# A nanobody against a Sulfolobaceae aspartic protease

The target, a Clan AA aspartic protease from Sulfolobaceae: MNLDLEVEGVTVKFKIDSGFDGECLVSYDIFRSLPGEELEGPPVRLSDGNMYATMMKMVKIKFLGKEIYAICIANSFINKNLIGEKLLERLQIILDYKNLQVKDP

The starting binder, a 125-residue nanobody: QVQLVESGGGSVQAGGSLRLSCAASGSISSIRWIGWFRQAPGKEREGVAALEVAYGKAYYANSVKGRFTVSLDNAKNTVYLQMNSLKPEDTALYYCAADVKDSDGGGSIVIFDYWGQGTQVTVSA

Backbone model:
Amino acid sequence: MNLDLEVEGVTVKFKIDSGFDGECLVSYDIFRSLPGEELEGPPVRLSDGNMYATMMKMVKIKFLGKEIYAICIANSFINKNLIGEKLLERLQIILDYKNLQVKDP
Amino acid sequence: QVQLVESGGGSVQAGGSLRLSCAASGSISSIRWIGWFRQAPGKEREGVAALEVAYGKAYYANSVKGRFTVSLDNAKNTVYLQMNSLKPEDTALYYCAADVKDSDGGGSIVIFDYWGQGTQVTVSA
Repeated sequence: MNLDLEVEGVTVKFKIDSGFDGECLVSYDIFRSLPGEELEGPPVRLSDGNMYATMMKMVKIKFLGKEIYAICIANSFINKNLIGEKLLERLQIILDYKNLQVKDP
Repeated sequence: QVQLVESGGGSVQAGGSLRLSCAASGSISSIRWIGWFRQAPGKEREGVAALEVAYGKAYYANSVKGRFTVSLDNAKNTVYLQMNSLKPEDTALYYCAADVKDSDGGGSIVIFDYWGQGTQVTVSA
């Protein structure tokens, strides 16, 4: 299931991954295009069980007029946009699991 | 719930130093990350440094690496931002912000929910 979020004014299509443990992960190409300064990021474990070194940016994320500041990470060899369910909850997005739909609360 | 109060801002000439403080109160044992952000006039707020509290690990934007240092004083529940070799480009309103674990213990995503009021840093040429 996919969701479009605005990250620093750039629309990004994310895959919602309930097994993804909390990170906002963006593809490397998108990450390099985002405003804001790059920092070394913490390592992350992905669904394949492997640990990956990351880069990070501290970014503003917006959806339907709501906004938060969060950390998004990237790795130069990962071409995925993933978000965890906690970010959706913080943006007050109610995931209708039975219908696999995103609702604005 | 967590409250954050910044202090230590002021005016300094280029090349000088300032130390900012971020004093935390309330449910401080729940704090996972402290972030330092700054907002210059006419610009968007940007993150410049972060501290992963559990491990004492600090992360820095390239523009401040080697000049800024984040540290934690557990006895005072205060995070410091030591700013050395200051440049006019560092002039901004500086905020500290906190990411806290909630009771669900879910995910590792860092979301800065709690913010201080900001403290002004002005660096003159």

The site includes target strand residues M56, M58, K60 and I68 to I71, flanked by acidic loops around D21, E23, E37 and E40 and a helical stretch bearing K86, L87, E89 and R90. All structures and outcomes here come from a prediction model rather than measurement, and real binding may differ.

Numbering is sequential along each chain, with no antibody scheme. Mutations are always in the binder, and each trial is compared with the baseline, the best design so far.

1. What consequence does F112->H have for predicted binding? It becomes much weaker. In CDR3, F112 lies against the target's M58, Y69 and I71 and makes a backbone hydrogen bond with Y69. With histidine, no reliable pose emerges. A smaller, more polar ring probably suits this hydrophobic patch poorly.

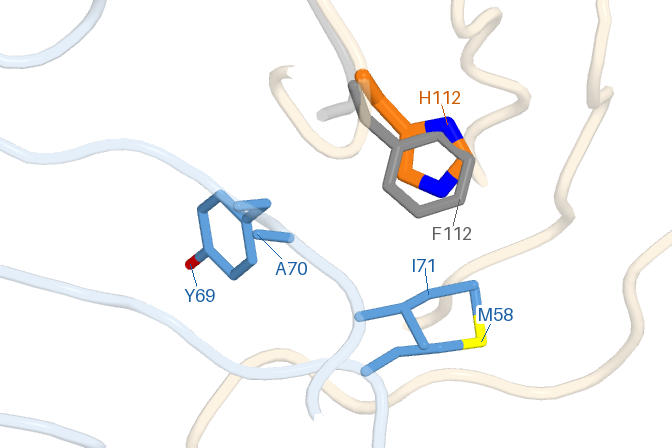
F112->H on the baseline pose near target M58, Y69 and I71, with the old side chain gray, the new one orange and target residues blue. Throughout, dashed lines are the polar contacts of just the one model drawn; the text follows the consensus of the predictions, so the two can differ.

2. What does Y59->P/I109->L do to predicted affinity? It leaves it about the same. In CDR2, Y59 covers the target's E40 to P42 and M56, while proline touches L39 and M56. In CDR3, leucine keeps contact with target E23 and L87 but gives up G22, C24 and K86. A new hydrogen bond from binder K57 to the target's G41 backbone may offset these losses. The baseline stays.

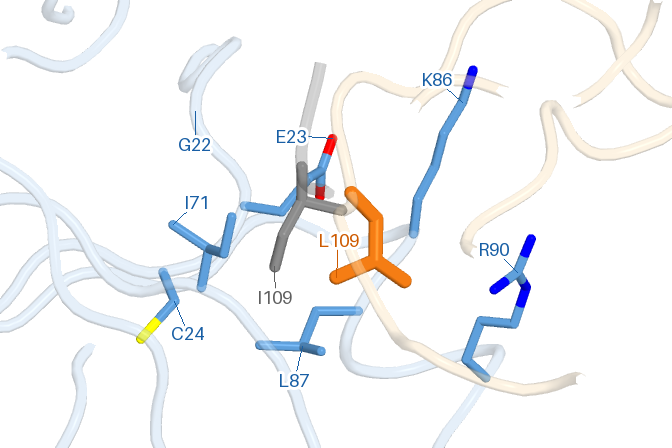
I109->L beside target G22, E23, K86 and L87.

3. Is Y59->I/D102->I/I109->H expected to enhance or reduce affinity? To reduce it. The pose shifts, with binder I59 moving onto the target's L39, K57 and M58. I102 in CDR3 gains target K86, but H109 lacks the old contacts with C24 and L87. The binder's framework also loses its packing on target M58 and E37, which may outweigh the gains.

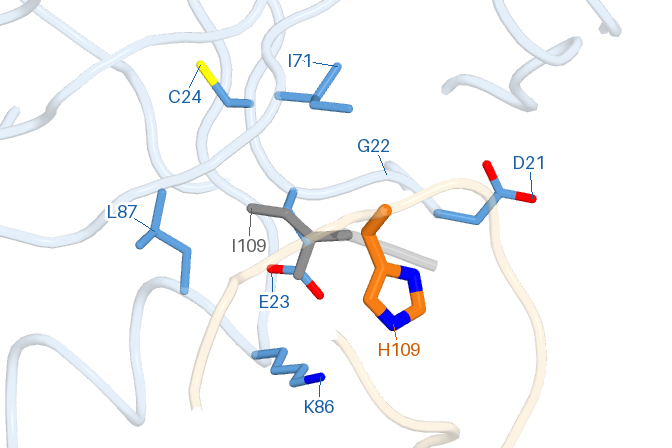
I109->H beside target G22, E23 and K86.

4. How does G35->Q/A50->V/I109->V look for binding? Very poor: predicted binding deteriorates sharply. G35 in CDR1 grazes the target's M58, and A50 in CDR2 rests on it. Enlarging both could crowd that methionine, but the variant has no dependable pose, and the change at 109 cannot be judged separately.

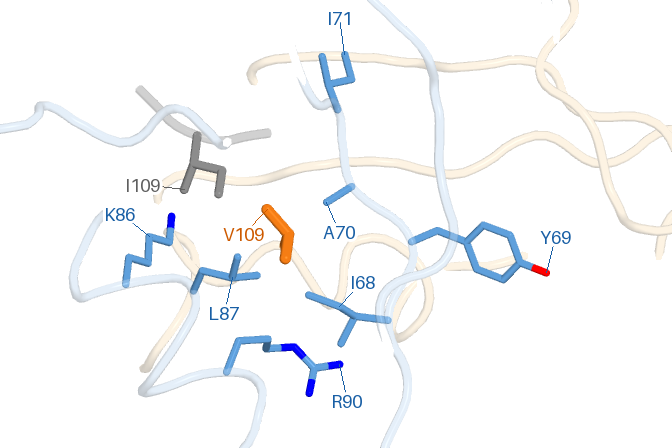
I109->V on the baseline pose near target I71, K86 and L87.

5. If you tried W33->L/Y59->H, what would you anticipate? A steep decline in predicted binding. W33 in CDR1 spans the target's P42, M56 and I71, and binder Y59 shares the first two. Shrinking both aromatic side chains may leave that surface poorly covered, and the model finds no convincing placement.

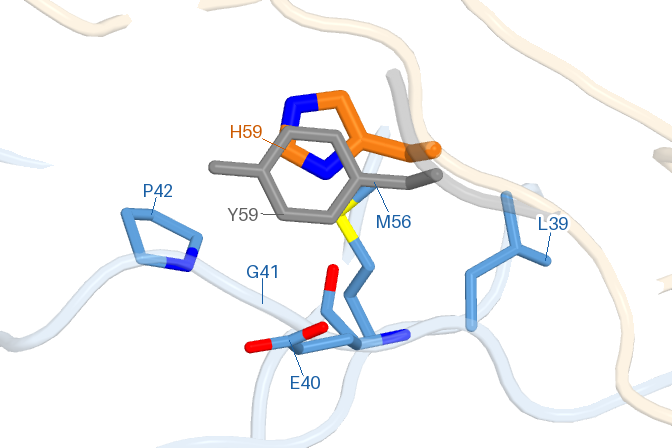
Y59->H beside target E40, P42 and M56.

6. What follows from G107->A/S108->N/F112->W? Computed binding becomes much weaker. In the baseline's CDR3, G107 brushes the target's D21, and S108 hydrogen-bonds to E23 and the D21 backbone. The variant's pose is uncertain. Tryptophan may be too large for the space F112 fills, though the other mutations could also be responsible.

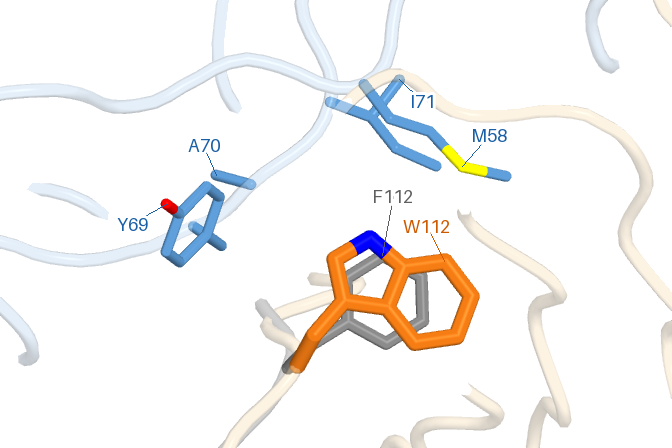
F112->W beside target M58, Y69 and I71.

7. A basic question: what does I109->A do to predicted affinity? It raises it, giving a new baseline. Isoleucine touches the target's G22, E23, C24, K86 and L87, with a backbone hydrogen bond to G22. Alanine only rests against G22, while binder I111 now reaches target K86. The large side chain appears unnecessary, and removing it may let CDR3 settle more comfortably.

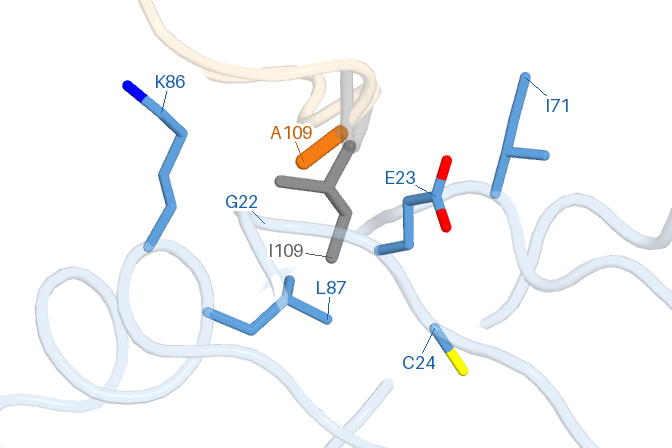
I109->A beside target G22, E23, K86 and L87.

8. Is Y59->T/K101->I expected to enhance or reduce affinity? To enhance it, and both mutations are carried forward. Threonine trades tyrosine's broad coverage for packing on the target's L39 and E40, plus a hydrogen bond to the E40 backbone. Position 101 in CDR3 has no lasting target contact before or after. The new bond is a plausible cause, although neither mutation is tested alone.

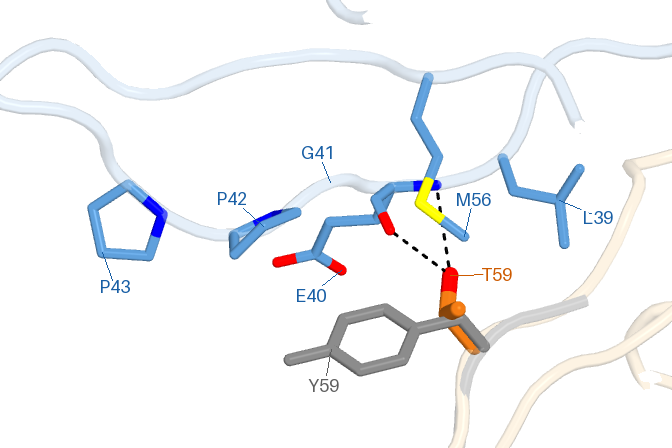
Y59->T beside target L39, E40, P42 and M56.

9. How does G56->D/G105->Y/I111->G look? Promising: predicted binding improves, and all three join the baseline. In CDR3, I111 lies against the target's I68, L87 and R90, whereas glycine makes a backbone hydrogen bond to E23. Binder Y105 and S108 now pack on target K86, while hydrogen bonds to the target's D21 and I71 backbones disappear. Position 56 in CDR2 makes no steady contact either way. Glycine may let CDR3 rearrange, but the credit cannot be divided.

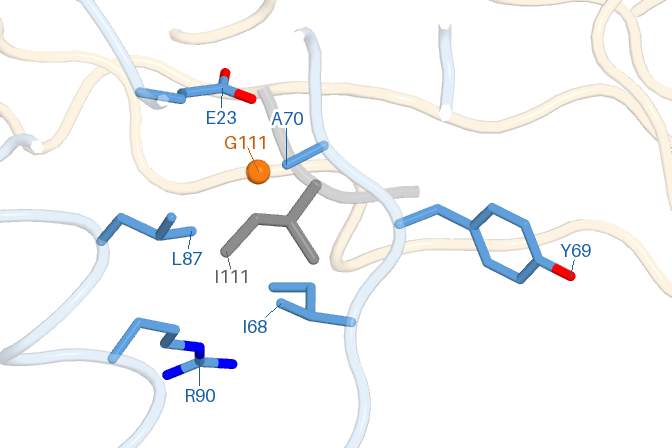
I111->G beside target E23, I68, L87 and R90.

10. What would you anticipate from R32->A/D102->Q? A decline in predicted binding. Glutamine removes the potential repulsion between binder D102 and target E89 but forms no stable contact, and position 32 in CDR1 has none with either side chain. Binder Y105 also leaves target K86. These contacts do not clearly explain the decline.

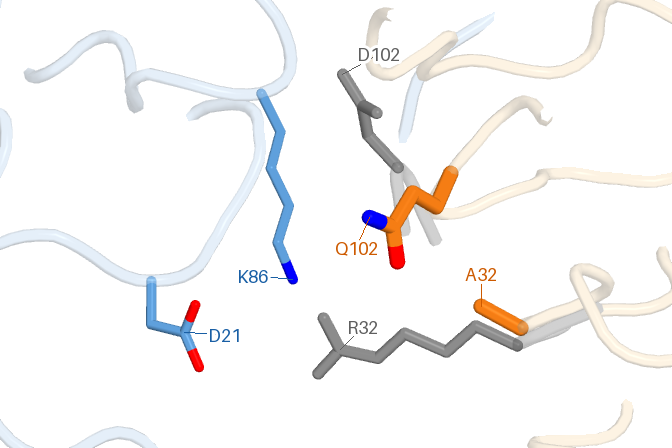
D102->Q and R32->A with target D21 and K86.

11. What consequence does F112->R have? Modelled binding becomes far weaker. The phenylalanine now packs on the target's A70 as well as M58, Y69 and I71, and arginine yields no trustworthy pose. Placing a flexible, charged side chain on this largely nonpolar surface is probably costly.

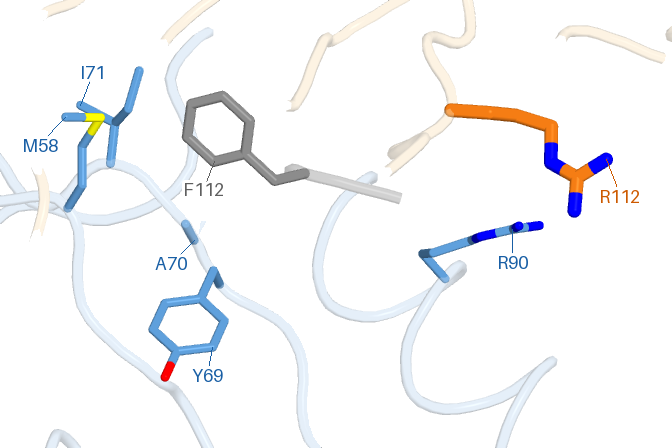
F112->R on the baseline pose near target M58, Y69, A70 and I71.

12. What does G111->S/F112->L do to predicted affinity? It reduces it. The pose shifts, and both new residues merely graze the target's K86. The backbone hydrogen bonds to target E23 and Y69 are gone, and binder F37 loses Y69 too. Leucine is hydrophobic, so the flat ring may matter as well, although serine could be driving the shift.

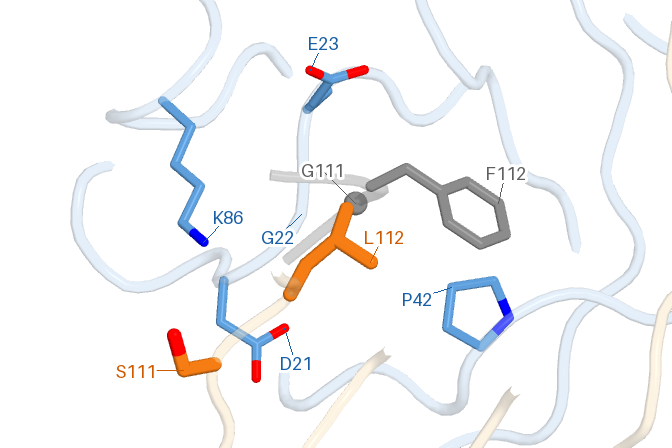
F112->L and G111->S near target E23 and K86, with the baseline binder laid onto the new pose.

13. Is K57->Y/A109->H expected to enhance or reduce affinity? To reduce it. K57 in CDR2 forms a salt bridge with the target's E40, which tyrosine scarcely reaches, and binder T59 stops packing there too. Histidine at 109 touches target E23 just as alanine does. Losing the charge pair is the likelier cause, though it is not isolated.

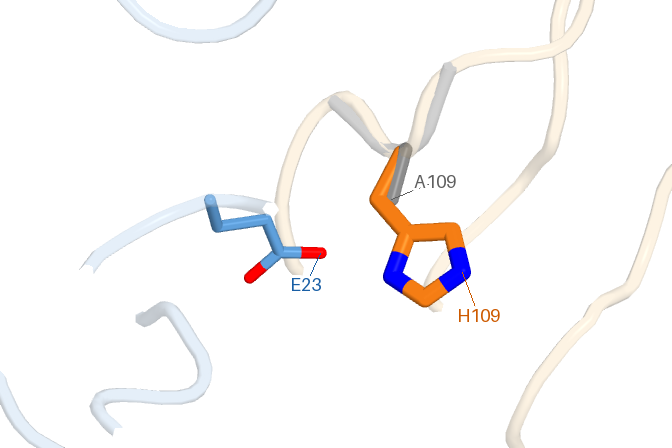
A109->H beside target E23.

14. How does D99->K/S108->N/G111->D look? Very poor: predicted binding falls sharply. In CDR3, K99 turns a like-charge encounter with target E23 into a salt bridge, and D111 forms another with target R90. However, position 111 loses its backbone bond to E23, and binder residues 105 and 108 both leave target K86. The new charge pairs apparently cannot make up for disturbing the loop.

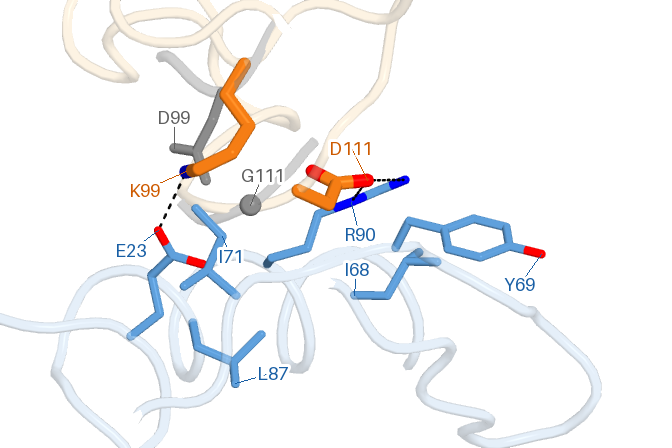
G111->D and D99->K beside target E23, I68 and R90.

15. If you tried G111->Q, what would you anticipate? A large decline in predicted binding. Glutamine packs on the target's I68, but the backbone bond to E23 is lost. Binder Y105 and S108 come off target K86, and A109 comes off E23. Although earlier designs accommodate isoleucine here, the present CDR3 arrangement seems to depend on glycine.

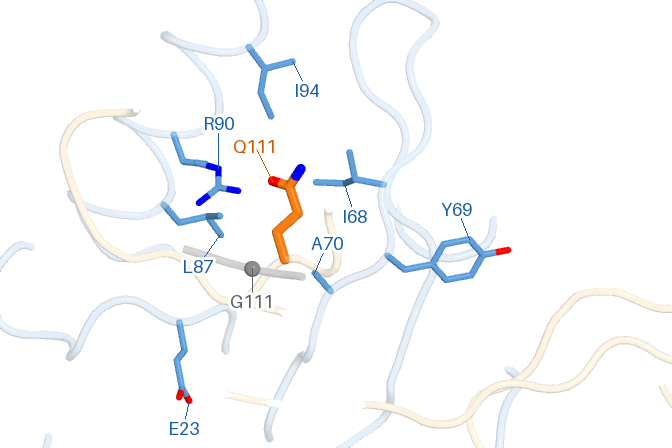
G111->Q beside target E23, I68 and R90.

16. What consequence does V110->Y have? Practically none: predicted binding is about the same, and the baseline keeps valine. Both side chains lie against the target's K86 and R90, whose long, flexible side chains may adapt to either size. Binder Y105 loses K86, suggesting that this contact is dispensable or that Y110 compensates.

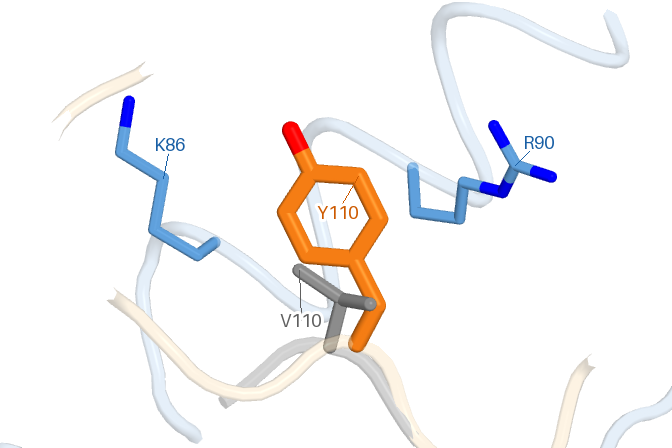
V110->Y beside target K86 and R90.

17. What does G35->D/S108->L/F112->S do to predicted affinity? It reduces it greatly, leaving no credible pose. Aspartate would put a charge near the target's M58, leucine adds bulk where S108 meets target K86, and serine removes the ring from the hydrophobic patch. That last change fits the other results at 112, but all three may contribute.

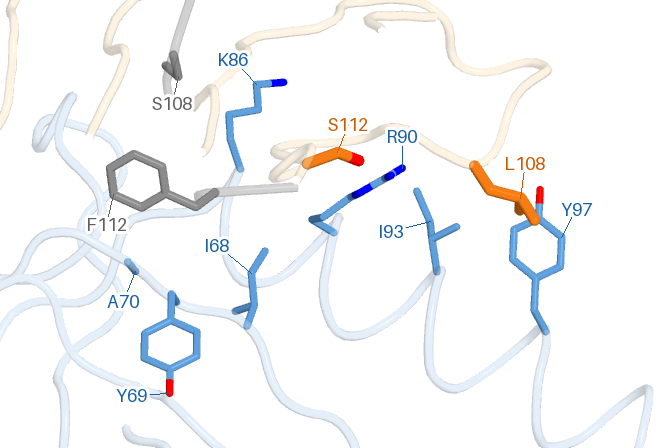
F112->S and S108->L on the baseline pose near target Y69, A70 and K86.

18. Is T59->L/D113->Y expected to enhance or reduce affinity? To reduce it greatly. Leucine touches the target's L39 and M56 but lacks threonine's hydrogen bond to the E40 backbone. Tyrosine at 113 in CDR3 packs on target I68 and R90, giving up aspartate's salt bridge to R90. Binder S63 also loses its hydrogen bonds to target E37. The added nonpolar contact seems a poor exchange for these polar links.

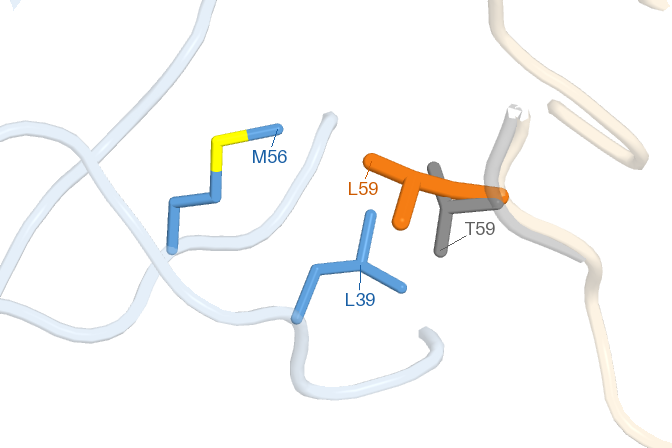
T59->L near target L39 and M56, with the baseline binder laid onto the new pose.

The best design overall comes from trial 9. It carries G56->D/Y59->T/K101->I/G105->Y/I109->A/I111->G and is predicted to bind far better than the start, with a confidently modelled interface.

Its sequence: QVQLVESGGGSVQAGGSLRLSCAASGSISSIRWIGWFRQAPGKEREGVAALEVAYDKATYANSVKGRFTVSLDNAKNTVYLQMNSLKPEDTALYYCAADVIDSDYGGSAVGFDYWGQGTQVTVSA

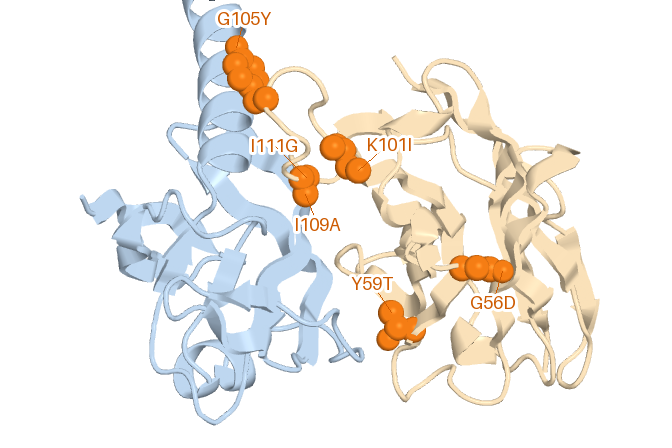
The final complex, with the target pale blue, the binder pale orange and the side chains that differ from the start as orange spheres.

What does this target want from a binder? The predictions favor phenylalanine at binder position 112, set against the target's M58, Y69, A70 and I71. Around it, binder W33, F37, R45, A50 and W115 extend the coverage of the target's strands. In CDR3, they favor a small alanine at 109 and, in the final loop, glycine at 111, whose backbone bonds to target E23. Position 110 accepts valine or tyrosine.

At the edges, the favored design uses polar partners: binder K57 and T59 for target E40, S63 for E37, and D113 for R90. Evidence for these is less direct, since none is changed alone. The predictions argue against replacing F112, adding a side chain back at 111, or trading those polar links for bulk, and they suggest caution about enlarging positions 35 and 50 beside target M58.